A binder for this site on a Klebsiella glycosyltransferase has to satisfy several kinds of chemistry at once. A strand offers backbone groups that need hydrogen-bond partners, while the helices around it mix greasy side chains with charged ones. The problem is to cover the first kind of side chain without stranding the second.

The target sequence is: MHYHRFYFKQVLGDEMTTSTDIKSTPSLAIVVPCYNEQEAFPFCLEKLSNVLNSLIARNKINNNSYLLFVDDGSRDNTWAQIKDASTAYHYVRGIKLSR

The starting design, a 73-residue minibinder, is: MSESRVVRVRFYARRGRRRRAIYAVAARRVRDGREEFILVLPKSFINSPAFDDFEDLAEFVEEVVEAMEELAQ

Predicted starting complex, target first:
């Protein structure tokens, strides 16, 4: 199975489209698959937050950029951690895949 | 003319003397009249030792952004 094609269809919806006129710095969405990662999640959140905000501060990407954590059926506290982070940080989003 | 494009992005992260290939998927879309770059990290990335240094991770993401900008032109 082509994991990345599945992710684009389920998580992101439409595929890439072309645009010829871009007036502003692009946004960046970093999509982070998670499965039973409660131990790693706080560290990953901190590192990716620092990276994302550094790129914004240097005008490489705009302030609509975000982290999207995708919970693929975790059985530990991973989803709760993602939800808490999305409440605490405006640039953090979460999706829990059903089933 | 519009075409949807999803590209595989291969970057080499330095780990000691070794270079390790990192495979991610990148895409570009237009949302609300603005360009958005999307980087999908590989499964289990957040638990991977490949990017255990903050500067290595930042360099990796910055290279992806630069590659995506070149594709948009």

At the outset, the binder's third strand pairs with target S27, A29 and V31, and its two helices lie against the target helix that carries C44, V51 and R58. Nothing here is measured in a lab: the structures come from a prediction model, and its score for the interface decides each outcome. Every variant is made from, and compared with, the best design so far, called the working design. Mutations always refer to binder positions.

What does A58->E do in the binder's second helix? The alanine only grazes target V51. This variant ranks better and becomes the working design. In a shifted pose, the glutamate lies against target V51 and L55, hydrogen-bonds to S54 and forms a salt bridge with R58. It probably fits because its carbon stem can cover the hydrophobic residues while its charged tip reaches the polar ones.

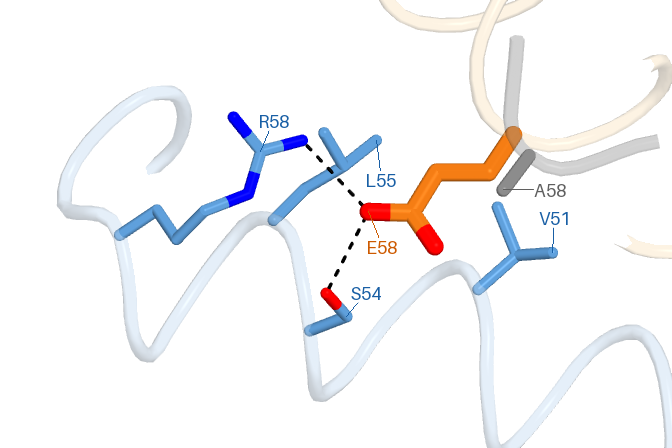
A58->E beside target V51, S54, L55 and R58, with the old side chain in gray, the new one in orange and target residues in blue. Here and below, any dashes link polar atoms that lie close in one sampled model; a bond that most other predictions lack is treated as absent in the text.

How do K43->P and P49->I fare together? The loop lysine brushes target P33, and the proline, in the first helix, has no steady partner. Predicted binding is improved, and both mutations are carried forward. The new P43 rests on target Y3, while I49 packs against C44, K47 and L48 and makes a backbone hydrogen bond to K47. As the pose shifts, binder V25 and A27 gain contact with target F8, and binder F51 leaves C44 and K47. Added nonpolar contact is a plausible reason, though the credit cannot be divided.

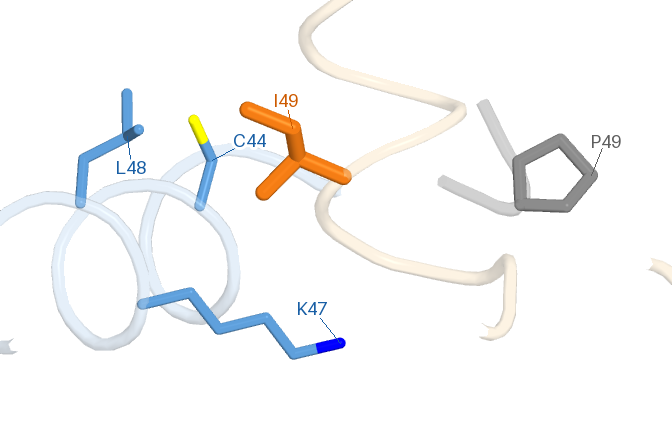
P49->I with target C44, K47 and L48, the old binder laid onto the new pose.

What happens with E58->V? The glutamate touches target V51, L55, S54 and R58. The variant is far inferior by the score and is dropped. Valine keeps only V51, and some contacts of the binder's first helix disappear too. Like the original alanine, valine is short and uncharged, which suggests that this position needs reach and a polar tip.

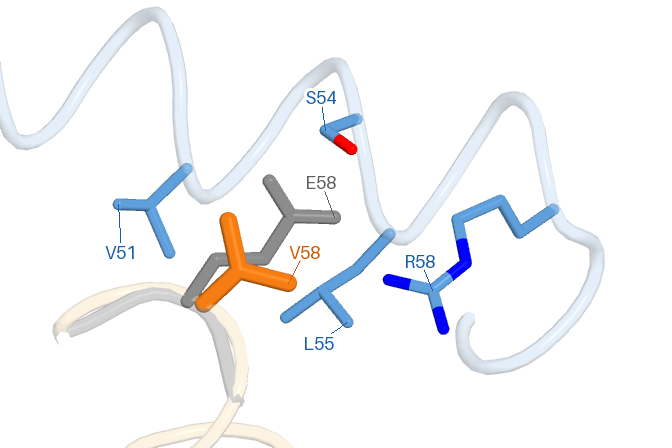
E58->V among target V51, S54, L55 and R58.

What about S2->Y, I49->A, F51->A and E69->I? S2 has no steady contact, I49 sits on target C44, K47 and L48, F51 now covers target E39, A40 and F43, and E69 touches target P26. The set is computed to be unfavorable and is discarded. A49 barely reaches K47, A51 and Y2 hold nothing, and I69 stays on P26 in a shifted pose. Stripping two large hydrophobic side chains from the target helix is the likeliest cost, although neither change is tested alone.

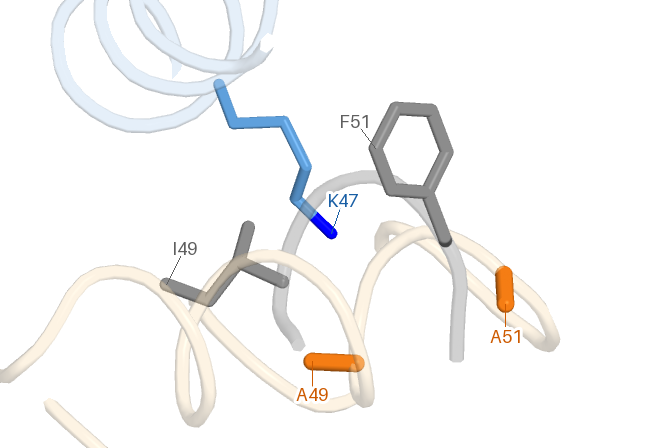
I49->A and F51->A near target K47, the old binder laid onto the new pose.

Where do E35->R and V61->I lead? E35, on the pairing strand, touches target P26 and bonds to S27 through its backbone, while V61 packs against target V51 and L55. Predicted binding is essentially unchanged, so the working design stands. The arginine keeps the old contacts and adds hydrogen bonds to the backbone of target I22 and S24, and the isoleucine has the same partners as the valine. Bonds to a loop may gain little when water can supply them just as well.

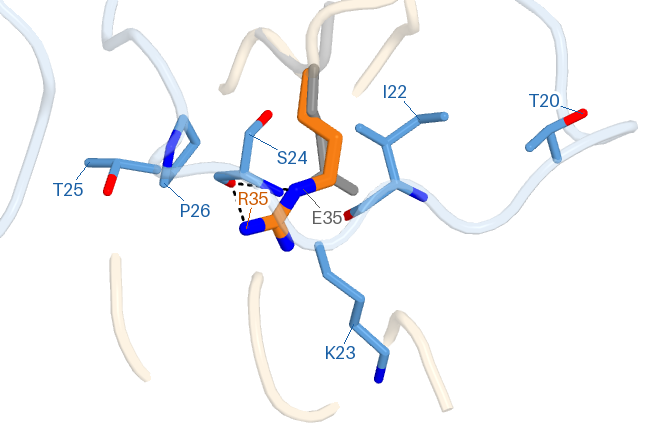
E35->R beside the target stretch T20, I22, K23, S24, T25 and P26.

How does the combination V30->K, I46->V, E58->V and V65->L compare? V30 skims target T17 and T20, and I46 packs on target V32, E37, F41 and C44. E58 holds target S54 and R58, and V65 touches target L28 and I61. This variant ranks far worse and is set aside. K30 engages T17, L65 adds L55, and V46 trades V32 and F41 for A40. V58 again lacks the hydrogen bond and salt bridge, and since that mutation causes a large drop alone, it could account for this one.

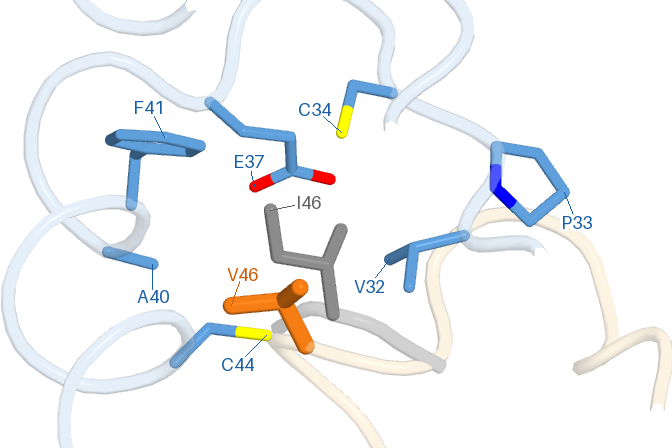
I46->V with target V32, P33, C34, E37, A40, F41 and C44.

Does R8->Q make a difference? This arginine, on the binder's first strand, has no lasting contact with the target. The variant ranks about the same and is not kept. Glutamine finds no partner either, so the charge here seems to matter little.

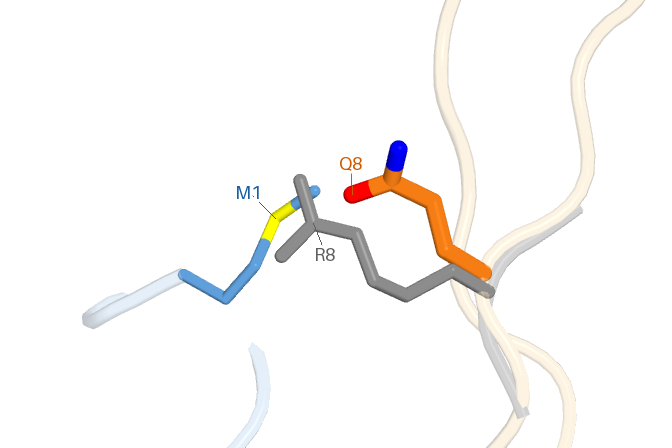
R8->Q, shown with target M1.

What does E35->R do by itself? The glutamate again starts against target P26, its backbone paired with S27. The score hardly moves, and the working design keeps E35. Arginine reaches the backbone of target I22 and S24 as before. Even a charge reversal is tolerated, perhaps because the strand pairing does not depend on the side chain. The result also suggests that V61->I was close to neutral in the earlier pair.

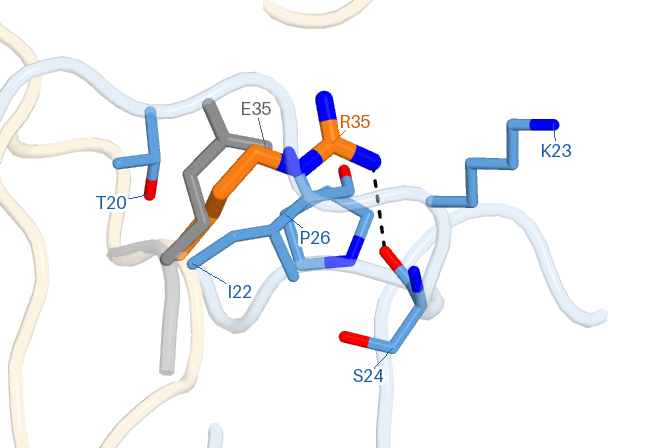
E35->R alone, near target T20, I22, K23, S24 and P26.

What comes of S4->V, R8->W, A27->L and R29->W? S4 and R8 have no steady partners, but on the second strand A27 packs against target F8 and R29 hydrogen-bonds to the backbone of target L12. Predicted binding is reduced, and the mutations are left behind. The pose shifts, and none of the new side chains makes a steady contact. Leucine may be too large for the alanine's place, and tryptophan does not replace the arginine's bond, but the effects cannot be separated.

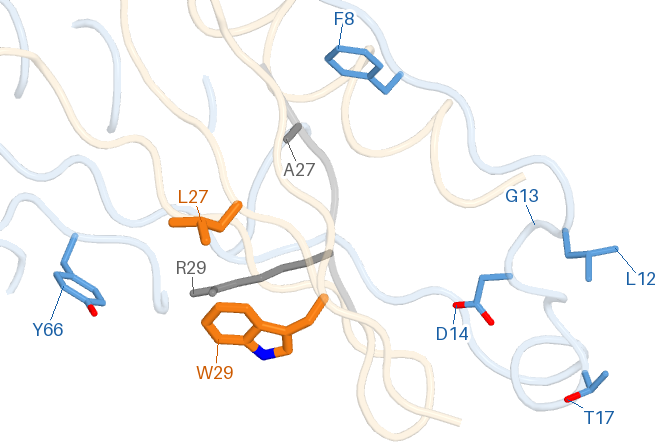
R29->W and A27->L with target F8, L12, G13, D14, T17 and Y66.

How does N47->Q play out in the first helix? The asparagine hydrogen-bonds to target E37. The mutation is computed to be about neutral and is not adopted. Glutamine preserves the bond and adds some packing on E37, so either length of amide appears to serve.

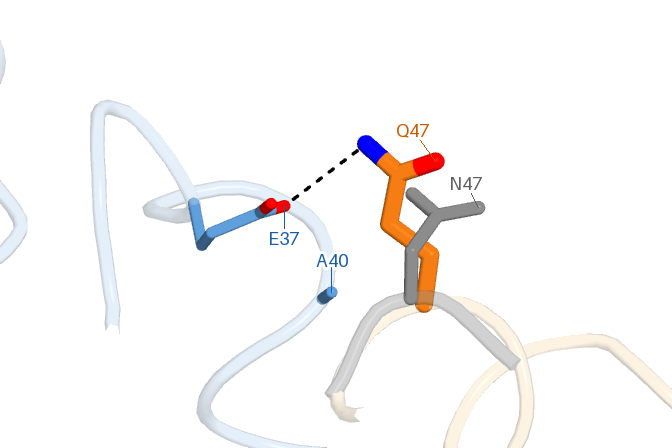
N47->Q next to target E37 and A40.

What is the effect of V30->A, F37->H, L41->Y and E62->W? V30 lightly touches target T17 and T20. F37 and L41 pair with the target strand while packing on its P26 and I30, respectively, and E62 rests on target L55 and forms salt bridges with R58 and K60. The variant ranks far worse and is rejected. The model cannot place it with confidence, so there are no new contacts to read. Disturbing the pairing strand while removing salt bridges could explain this, but no single mutation can be blamed.

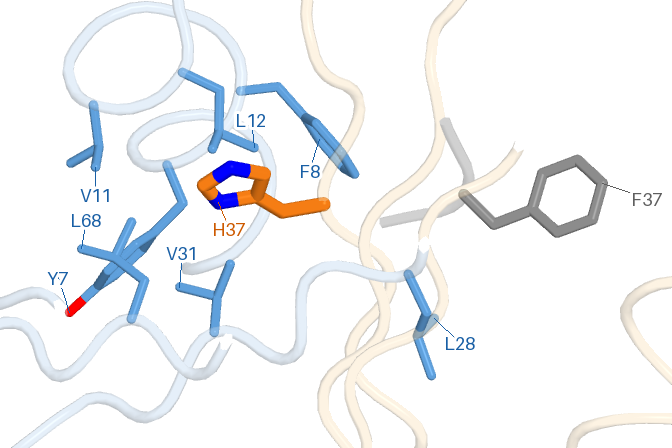
F37->H with target Y7, F8, V11, L12, L28, V31 and L68, the variant laid onto the earlier design's pose.

Where do E35->L and P42->D leave things? E35 has its contacts with target P26 and S27, and P42 just brushes target P33. The variant is about level with the working design by the score, and neither mutation is retained. Leucine keeps both contacts, and aspartate is as marginal as proline was. Position 35 thus seems to accept acidic, basic and hydrophobic side chains.

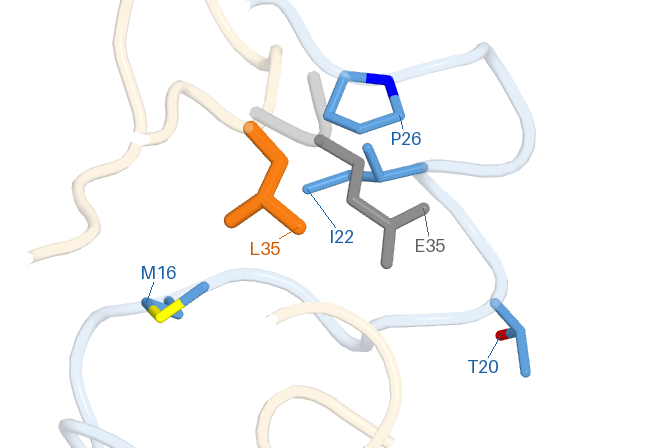
E35->L near target M16, T20, I22 and P26.

What follows from S2->E and R28->Y? The serine has no steady partner, and the arginine only skirts target T17, T18 and T20. The pair is inferior by the score and is dropped. Neither new residue holds the target, and in the shifted pose binder V25 and A27 lose their contacts around target H4 and F8. The mutated residues' own contacts do not explain the result.

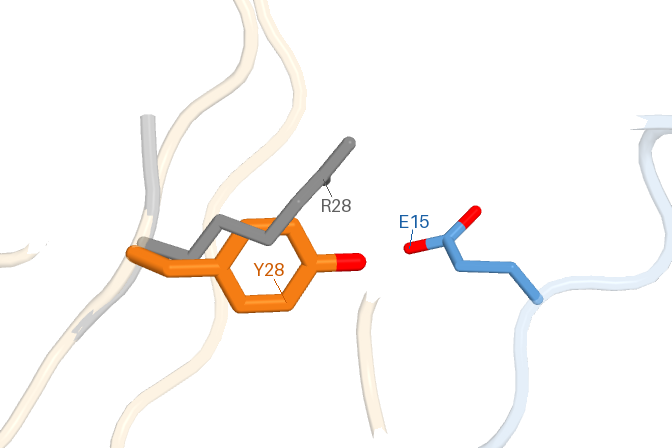
R28->Y with target E15, the old binder laid onto the new pose.

How does the design respond to R29->W, L39->T, L41->V and A72->L? R29 bonds to the backbone of target L12, and A72 has no steady contact. L39 and L41 make backbone hydrogen bonds along the target strand at A29 and V31, with L41 also packing on I30. Predicted binding is sharply reduced, so the working design is unchanged. No reliable pose emerges. Shortening both leucines may undermine the packing that positions the pairing strand, though losing R29 could also contribute.

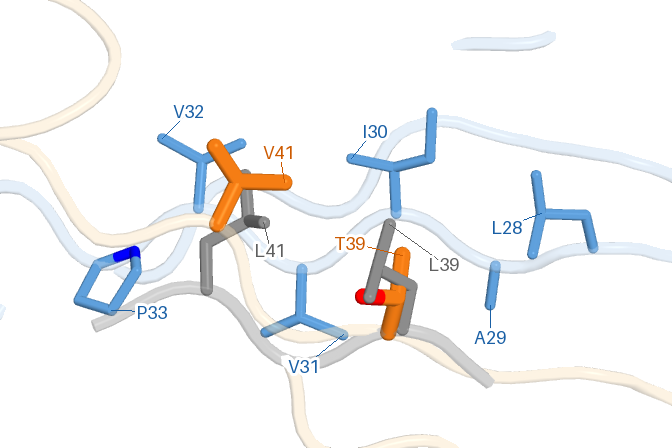
L39->T and L41->V along target L28, A29, I30, V31, V32 and P33.

What does E69->Q change? The glutamate, late in the second helix, packs against target P26. The variant ranks about the same and is not carried forward. Glutamine stays on P26, so the charge looks dispensable. The pose shifts, and binder V25 and A27 again lose their contacts around target H4 and F8, this time at no clear cost. That loss alone is therefore a weak explanation for the earlier drops.

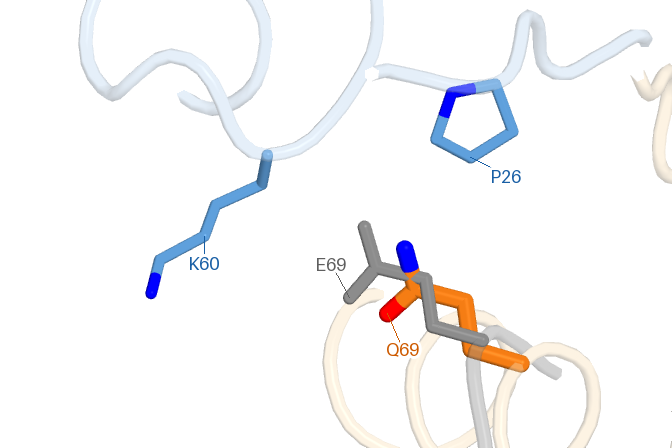
E69->Q with target P26 and K60.

What do E35->R, V40->L, I46->V and D52->I do as a group? E35 touches target P26 and S27, and V40 packs on target Y7, F8 and V31. I46 sits against target V32, E37, F41 and C44, and D52 grazes target K47. The set is computed to be favorable, and all four mutations enter the working design. L40 gives up F8 but spreads across target Y3, H4, Y7, V31 and P33, and I52 makes a backbone hydrogen bond to K47. V46 settles on E37, A40 and C44, while R35 reaches I22 and S24. Since E35->R is neutral alone, the gain probably involves the others, with leucine's wider coverage an appealing but unproven cause.

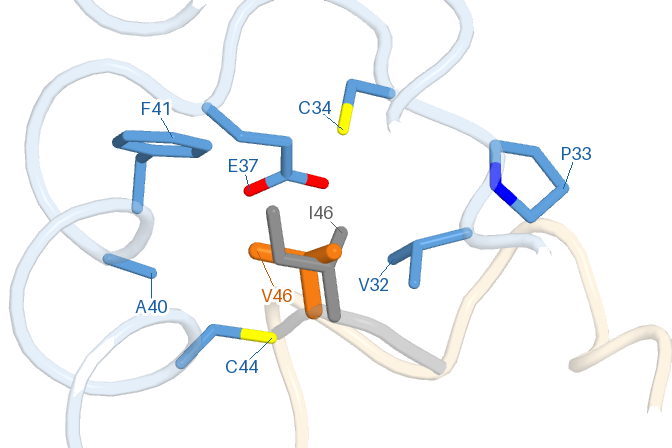
I46->V in this variant, with target V32, P33, C34, E37, A40, F41 and C44.

How do E36->A and V61->I turn out? E36, on the pairing strand, hydrogen-bonds to target Y66, and V61 packs on target V51 and L55. The variant ranks worse and is not kept. Alanine loses the bond and only brushes target M16 and S27, while isoleucine adds contact with target I30. Because V61->I seemed harmless earlier, the missing bond to Y66 is the likelier cause, though that earlier test used a different working design.

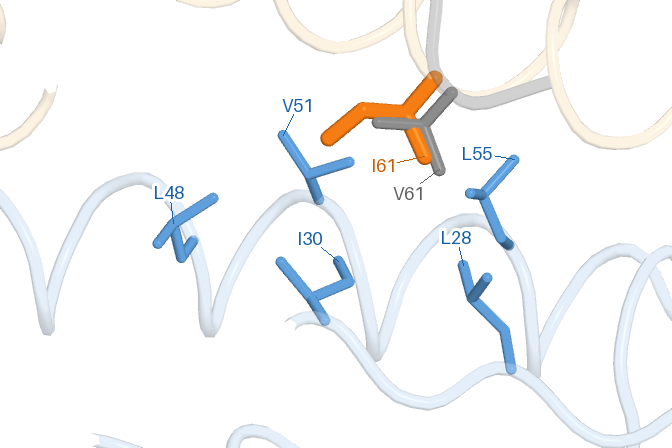
V61->I among target L28, I30, L48, V51 and L55.

The best design overall carries E35->R, V40->L, K43->P, I46->V, P49->I, D52->I and A58->E. It ranks far better than the start, and its predicted interface is confident.

Its sequence is: MSESRVVRVRFYARRGRRRRAIYAVAARRVRDGRREFILLLPPSFVNSIAFIDFEDLEEFVEEVVEAMEELAQ

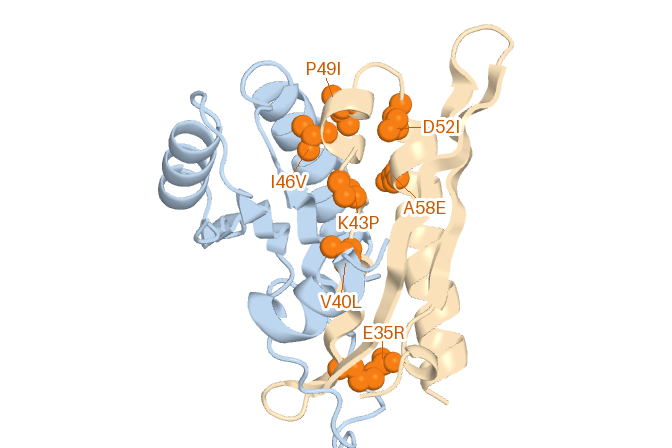
The whole final complex, with the target in pale blue, the binder in pale orange and side chains that differ from the start as orange spheres.

For this target, the predictions favor a binder strand whose backbone pairs with target S27, A29 and V31, with hydrophobic side chains like F37, L39 and L41 along it. They favor nonpolar cover on either side: binder L40 and P43 at the target's first helix, and V46, I49, F54, V61 and V65 over the face that includes target C44, K47, V51, L55 and I61. Among the polar contacts, the clearest preference is for glutamate at binder position 58, reaching target S54 and R58. With less certainty, the predictions also support keeping binder E62 by target R58 and K60, E36 by target Y66, and R29 by the backbone of target L12.

Binder positions 8, 35, 42, 47 and 69 tolerate the substitutions that ranked level. The change most clearly disfavored is a short, uncharged side chain at 58. Judging from combined mutations, it is also best to avoid trimming binder 49 and 51 to alanine, adding bulk at 27, or replacing the hydrophobic residues at 37, 39 and 41 with smaller or more polar ones.